Target, a bacterial Rrf2 family transcriptional regulator: MNTSSRFTVGIHILTLLAYGGGEAMTSEYMAGSVNTNPVVIRRLLSLLRAARLVTSQGGPGGGWQLARPARGITLRDVYLATEGNTLFPMHPNAPNPRCPVGSTIQSALSGHFDDARHALEQQLGQTTIADLVQEVKTQPR

Starting design, a 63-residue minibinder: SEEQERMKRLGYELAAAIEKEMGDSEEFLELLDAIIEKIMNGEYDRETYKRFLARFEELKRAQ

The predicted pose of the binder on its target:
Amino acid sequence: MNTSSRFTVGIHILTLLAYGGGEAMTSEYMAGSVNTNPVVIRRLLSLLRAARLVTSQGGPGGGWQLARPARGITLRDVYLATEGNTLFPMHPNAPNPRCPVGSTIQSALSGHFDDARHALEQQLGQTTIADLVQEVKTQPR
Amino acid sequence: SEEQERMKRLGYELAAAIEKEMGDSEEFLELLDAIIEKIMNGEYDRETYKRFLARFEELKRAQ
Repeated sequence: MNTSSRFTVGIHILTLLAYGGGEAMTSEYMAGSVNTNPVVIRRLLSLLRAARLVTSQGGPGGGWQLARPARGITLRDVYLATEGNTLFPMHPNAPNPRCPVGSTIQSALSGHFDDARHALEQQLGQTTIADLVQEVKTQPR
Repeated sequence: SEEQERMKRLGYELAAAIEKEMGDSEEFLELLDAIIEKIMNGEYDRETYKRFLARFEELKRAQ
């Protein structure tokens, strides 16, 4: 069972940063909200920083904050920053090259899998982190 | 379970140790990512911990 929750945790991190009104937050504080270890949060923050979604400041009073407005960050941005693998990975053993199906099936599928991935990304591009903050603020408690 | 929680704690401790060693090493980073993925997926058991610990020690020796 190798399902990635990196995407979900990445969304949670960015939503926290946006919900806090842009104030810097520590990885320890965010780990408390996510209910995980700070090492997980730091790894996700490294990925998000590489995608230019967060920035960090060192020293006392330092921490992490959004690199750009929450309304300018989509779930697609987070997906691309946190998910490096193909949506439908091919079987790790190369198929039998002497079989007409085995010799062609992975190449034949690649275009179809690209289309599916683009459709997923298009859908994720329609929701921003600002949208999620608004949803959180309007949820009954 | 108490065993699952203990394995998660040991996994996080190993992850923190790797984080301190890794610098720019791709091999340490790959191991760190693998550990985090197993813990997040609920798949971190004693055998997985032993395998990752052995890999960490191997990478340290190759440095």

All structures and binding outcomes here are computed predictions, not measurements.

## Round 1: position 36

Does I36→T make a better, worse or equivalent binder than the starting design, our first incumbent? A far worse one, by prediction.

I36, on the binder's second helix, packs against the target's V40 and R43. With threonine there, the model cannot place the binder with confidence. Threonine is shorter and carries a hydroxyl, so it probably offers too little nonpolar surface to cover the valine and the hydrocarbon stem of the arginine.

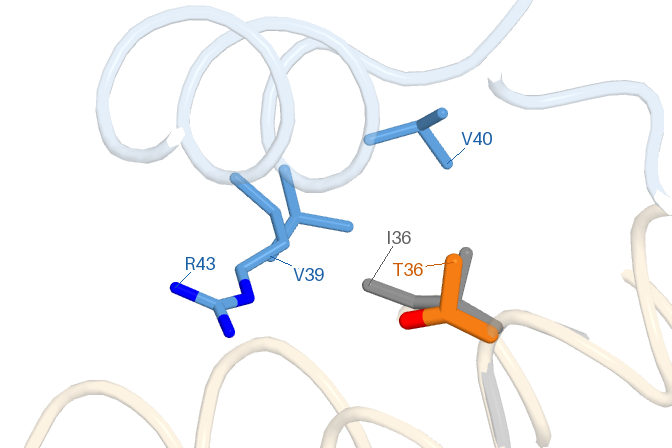
I36→T laid onto the incumbent's pose near the target's V39, V40 and R43, with the old side chain gray, the new one orange and target residues blue. Dashes in these pictures mark polar contacts in a single prediction; the text counts only contacts that most of the models share.

## Round 2: positions 33 and 43

After D33→S and E43→D, does the binder attach better than before? No, it is predicted to attach much less well.

The binder's D33, on helix 2, forms salt bridges with the target's R6 and R43, while its E43 lies in a loop without steady target contact. The variant has no reliable pose. Serine cannot supply the negative charge that suits those arginines, which makes it the likelier cause, although the replacements are not tested apart.

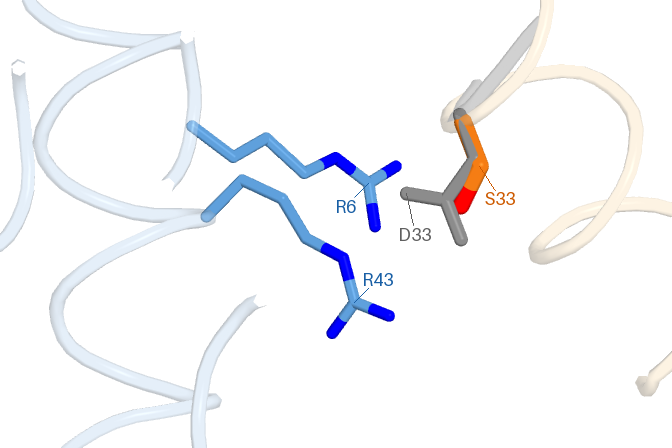
D33→S laid onto the incumbent's pose, with the target's R6 and R43.

## Round 3: positions 36 and 41

If the variant with I36→V and N41→L were made, would it lose grip on the target? Yes, its grip is expected to loosen.

On binder helix 2, I36 rests against the target's V40 and R43, and N41 against the target's N2. The variant's placement is uncertain. Valine stays nonpolar but is a carbon shorter than isoleucine, and leucine puts a greasy group beside a polar asparagine. Either could account for the loss.

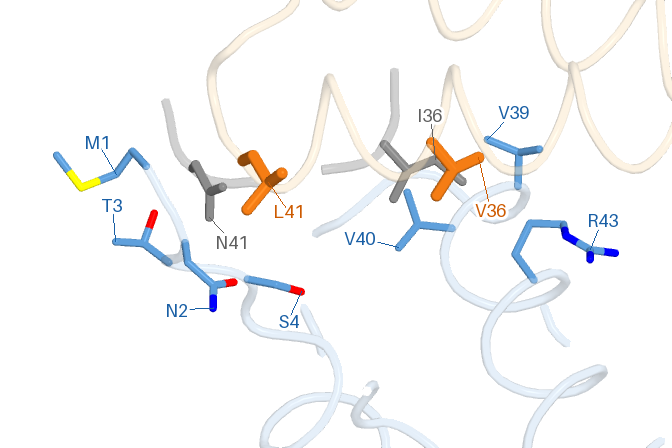
N41→L and I36→V, with target residues including N2, V40 and R43.

## Round 4: positions 19 and 43

Which is predicted to bind more tightly, the incumbent or the variant with E19→F and E43→Q? The incumbent.

E19, on binder helix 1, both lies against the target's R42 and forms a salt bridge with it. The binder's E43 has no lasting contact to lose. No dependable pose emerges for the variant. An aromatic ring can stack on arginine but cannot balance its charge, so the missing salt bridge is a plausible cause, with the loop replacement an unknown.

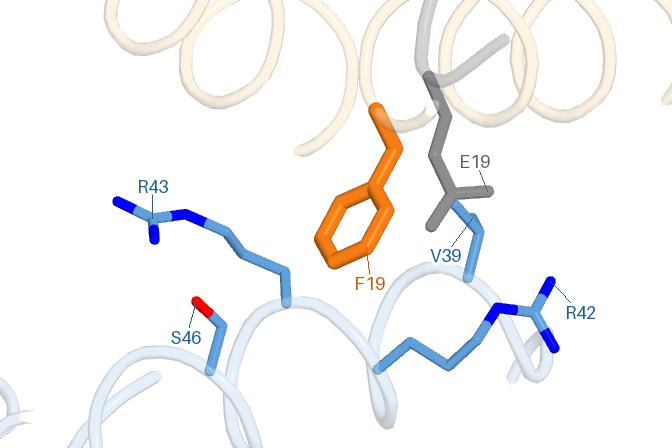
E19→F with the target's V39, R42, R43 and S46.

## Round 5: positions 12 and 19

Are Y12→N and E19→Y together expected to enhance or reduce affinity? To reduce it greatly.

Both sit on binder helix 1. Y12 spreads its ring over the target's N37, V39 and V40, and E19 pairs with the target's R42. The model finds no convincing arrangement for the variant. Asparagine is too small and polar to mimic the ring, and tyrosine at 19 lacks the charge, so the round cannot separate lost packing from lost charge pairing.

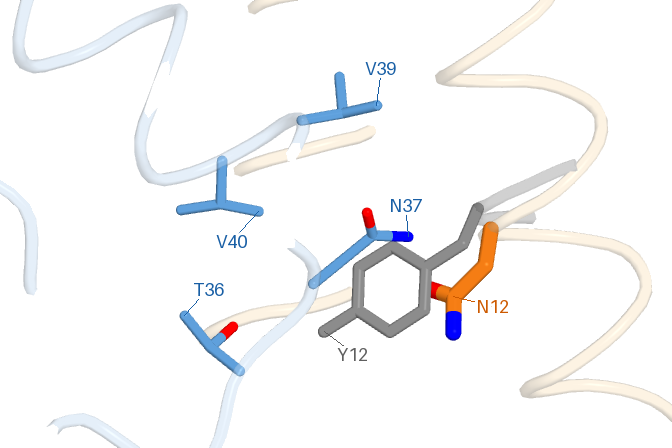
Y12→N with the target's T36, N37, V39 and V40.

## Round 6: positions 33 and 37

For binding, is the variant with D33→H and E37→R an upgrade or a downgrade? A large predicted downgrade.

On binder helix 2, D33 bridges to the target's R6 and R43, and E37 just grazes the target's N2, T3 and R6. The variant does not settle into a trustworthy pose. Two acids give way to a mostly neutral histidine and a positive arginine, which probably leaves this face poorly matched to the target's arginines.

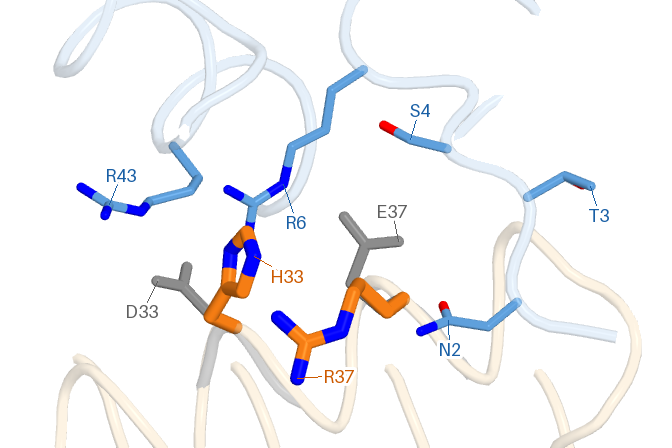
D33→H and E37→R laid onto the incumbent's pose, near the target's N2, T3, R6 and R43.

## Round 7: positions 16 and 37

Do A16→V and E37→A make a better, worse or equivalent binder? A far better one, by prediction, and it becomes the incumbent.

A16, on binder helix 1, hardly reaches the target's V39, whereas V16 packs against it. At binder position 37, alanine gives up the glutamate's faint contacts with the target's N2, T3 and R6. The binder's D33 also loses its salt bridge to R6. Filling the space beside a hydrophobic valine is the most apparent source of the gain, but the pair shares the credit.

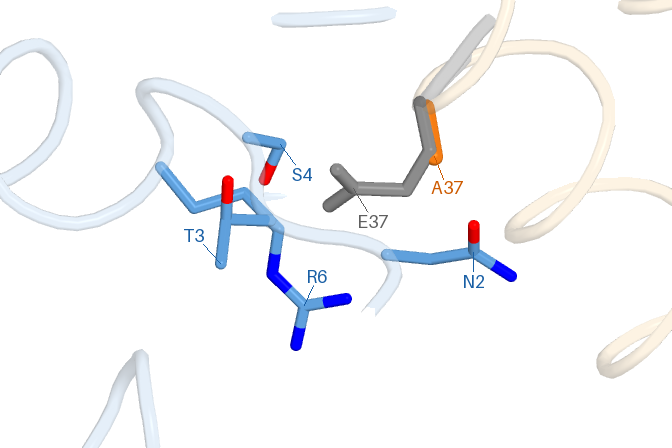
E37→A with the target's N2, T3, S4 and R6.

## Round 8: position 40

After M40→E, does the binder attach better than before? Yes, it is predicted to, and this replacement is carried forward.

The binder's M40, on helix 2, lies against the target's S5, R6 and V40. Glutamate trades that packing for a hydrogen bond to T36 in a target loop. Elsewhere, the binder's D33 regains its salt bridge with R6, while Y12 loses its packing on the target's V40. The polar gains seem to outweigh the lost packing, and an extra acid may also suit this arginine-rich surface.

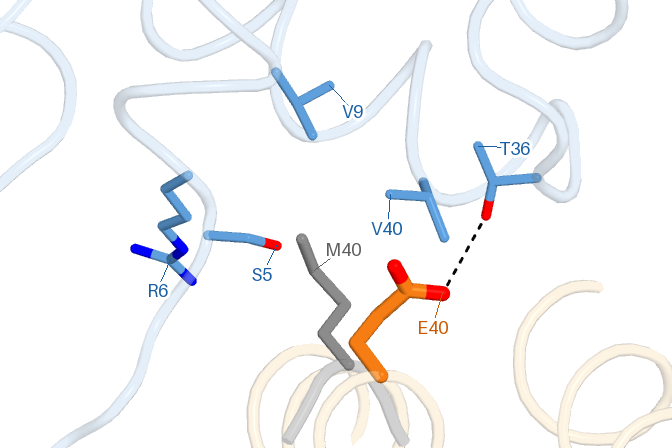
M40→E with the target's S5, R6, V9, T36 and V40.

## Round 9: position 19

If the E19→D variant were made, would it lose grip on the target? Yes, its modelled grip loosens sharply.

In the incumbent, the binder's E19 packs against the target's V39 and R42 and forms a salt bridge with R42. With aspartate, the pose becomes unreliable. This lone replacement keeps the charge and removes just one methylene, so charge alone is not enough. The position appears to need glutamate's reach as well.

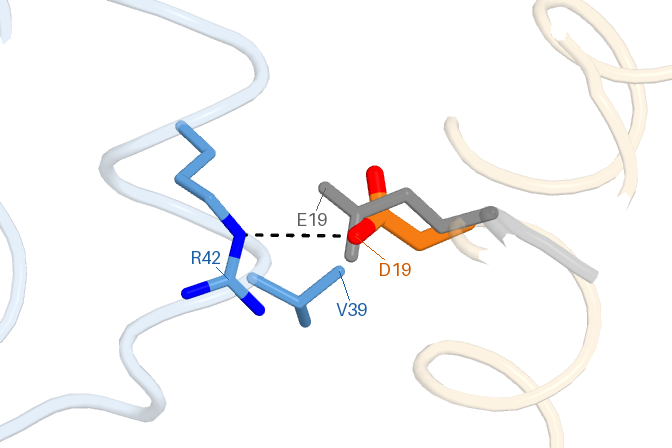
E19→D with the target's V39 and R42.

## Round 10: positions 37 and 51

Which is predicted to bind more tightly, the incumbent or the variant with A37→E and R51→Y? Neither; they look about equivalent, and the incumbent stays.

The binder's A37 has no steady contact, and the restored glutamate only brushes the target's N2. Position 51, on binder helix 3, makes no lasting contact as arginine or tyrosine. Getting glutamate back at no evident cost suggests that V16 supplied most of the gain in round 7.

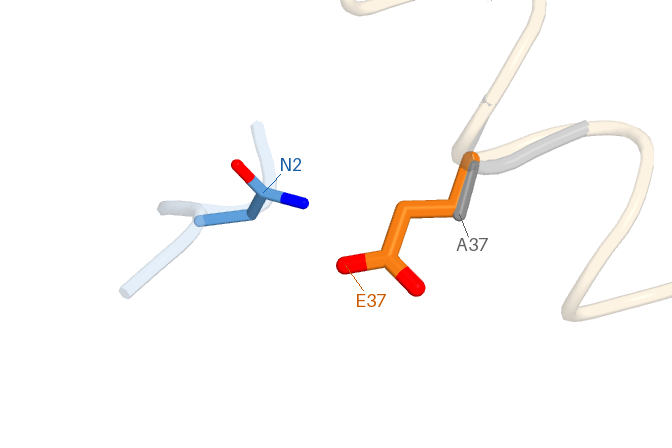
A37→E with the target's N2.

## Round 11: positions 19 and 40

Are E19→M and E40→M together expected to enhance or reduce affinity? To reduce it substantially.

The binder gives up the acid that pairs with the target's R42 and the one that hydrogen-bonds to the target's T36, and its position becomes uncertain. The round 7 design also has M40, holds a pose, and differs from this variant only at 19. That points to E19→M for the lost pose: methionine has length, but presumably cannot stand in for the charge.

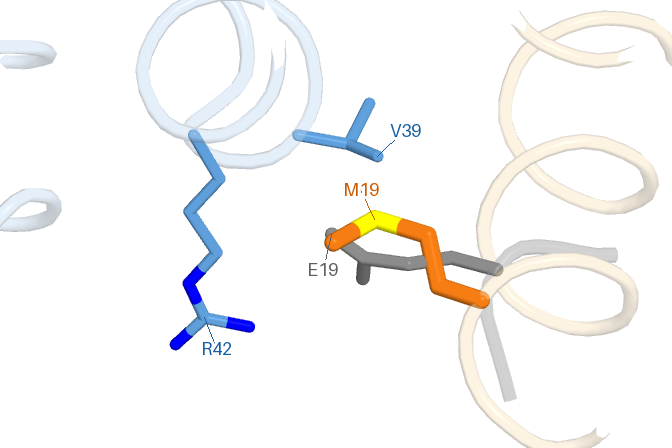
E19→M with the target's V39 and R42.

## Round 12: positions 37 and 39

For binding, is the variant with A37→E and I39→V an upgrade or a downgrade? A predicted upgrade, and both replacements pass into the new incumbent.

Neither position, both on binder helix 2, holds a steady target contact before or after, so their contacts do not explain the gain. A37→E belongs to a neutral pair in round 10, which hints at an indirect effect of I39→V without establishing one.

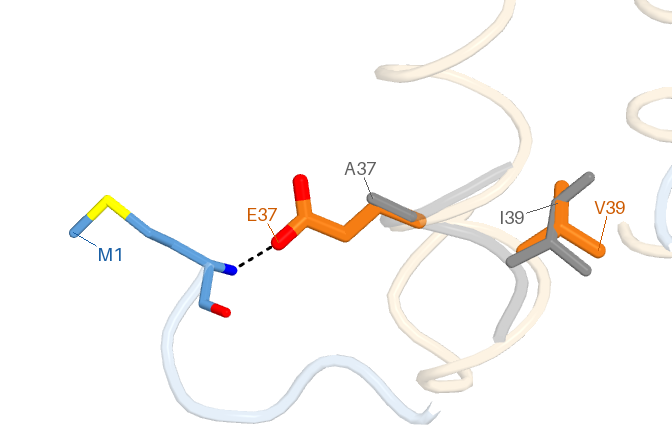
A37→E and I39→V with the target's M1.

## Round 13: positions 32 and 40

Do L32→F and E40→D make a better, worse or equivalent binder? The prediction is a much worse one.

On binder helix 2, L32 only skims the target's V39 and R43, while F32 packs against both. The incumbent's E40 hydrogen-bonds to the target's T36 and rests on its V40, but the shorter D40 scarcely reaches T36. The binder's A15 also loses its packing on V39, and I36 its packing on R43. The bulky ring may displace its neighbours, the short acid may forfeit an anchor, or both.

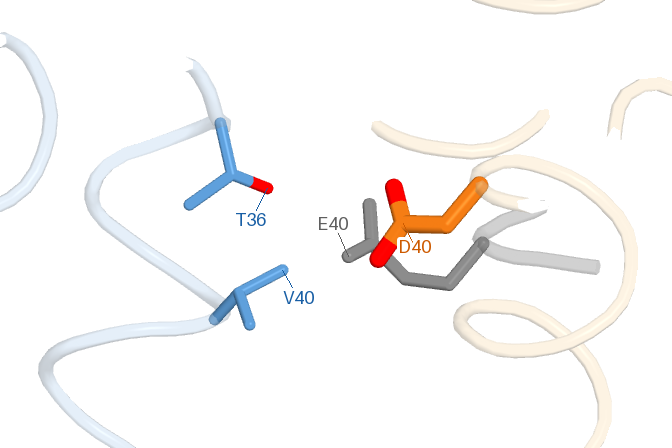
E40→D with the target's T36 and V40.

## Round 14: positions 33 and 40

After D33→A and E40→Y, does the binder attach better than before? No, it is expected to attach far less well.

Alanine cannot make the salt bridges that the binder's D33 forms with the target's R6 and R43. Tyrosine puts a large ring where the binder's E40 meets the target's T36 and V40. No credible pose results. Every variant lacking D33 so far fares very poorly, though each carries a second replacement too.

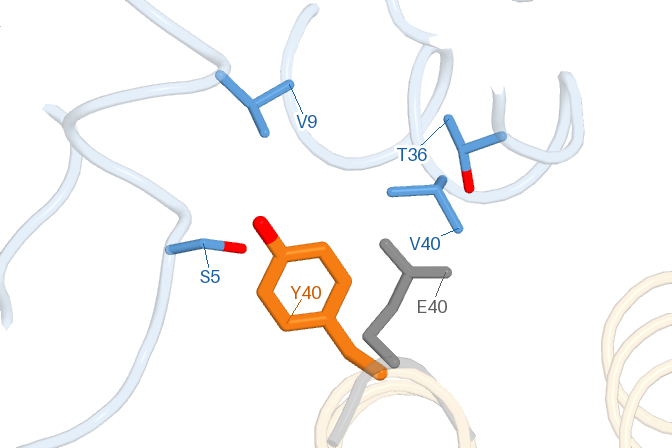
E40→Y laid onto the incumbent's pose, with the target's S5, V9, T36 and V40.

## Round 15: position 19

If the E19→R variant were made, would it lose grip on the target? Yes, its predicted grip weakens drastically.

The binder's E19 lies against the target's V39 and pairs with its R42. With arginine there, the model no longer docks the binder confidently. Reversing the charge probably turns attraction into repulsion. Along with the aspartate, methionine and aromatic variants, this suggests a need for both length and negative charge.

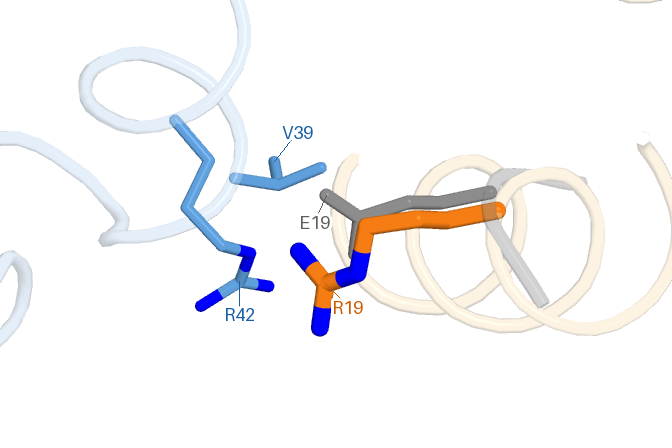
E19→R laid onto the incumbent's pose, with the target's V39 and R42.

## Round 16: positions 37 and 40

Which is predicted to bind more tightly, the incumbent or the variant with E37→F and E40→M? The incumbent.

The binder's E37 has no steady contact, while F37 packs against the target's R6. M40 lies against the target's S5, R6 and V40 but gives up the hydrogen bond to T36. The binder's I36 gains packing on the target's V39. However, Y12 loses its hydrogen bond to T36, E19 its packing on V39, and D33 its salt bridge with R6. As in round 8, the polar contacts seem worth more than the packing that replaces them.

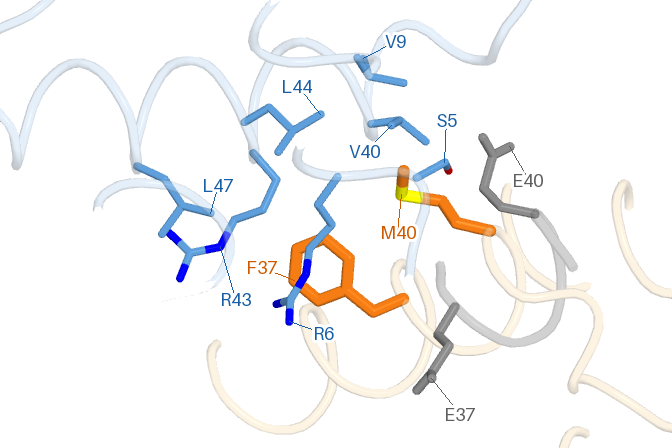
E40→M and E37→F, with target residues including S5, R6, V40 and R43.

## The resulting design

The best design overall comes from round 12: SEEQERMKRLGYELAVAIEKEMGDSEEFLELLDAIIEKVENGEYDRETYKRFLARFEELKRAQ

It differs from the start by A16→V, I39→V and M40→E, with position 37 back to glutamate. It is predicted to bind far better than the start, with a confidently modelled interface.

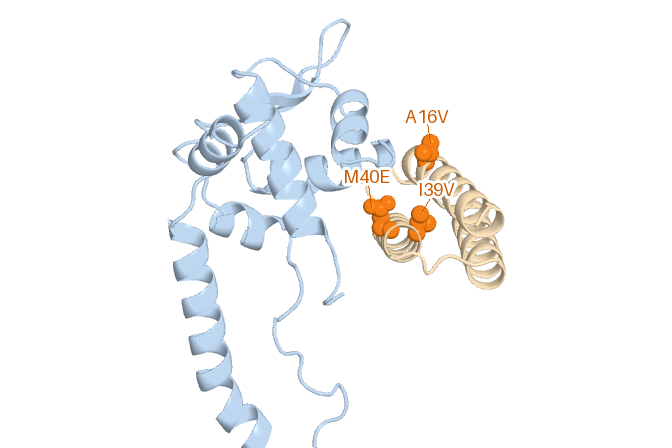
The final complex, with the target pale blue, the binder pale orange and the side chains that differ from the start as orange spheres.

The predictions favor a binder that covers the target's V39 and V40 with nonpolar surface and meets the surrounding arginines with acids. On binder helix 1, Y12 packs against the target's N37 and V40 and hydrogen-bonds to T36, while A15 and V16 cover V39. Position 19 calls for glutamate, long enough to lie against V39 and pair with R42.

On binder helix 2, L29 rests on the target's R43, and position 36 favors a full-sized isoleucine against V40 and R43. An aspartate at 33 pairs with R6 and R43, and a glutamate at 40 reaches T36 while packing on V40. Binder position 37 accepts either alanine or glutamate.

The predictions argue against shortening or reversing the acid at 19, placing threonine at 36, or returning to methionine at 40. Paired replacements add less certain warnings against removing the charge at 33, shrinking Y12, shortening E40, or adding aromatic bulk at 32, 37 or 40.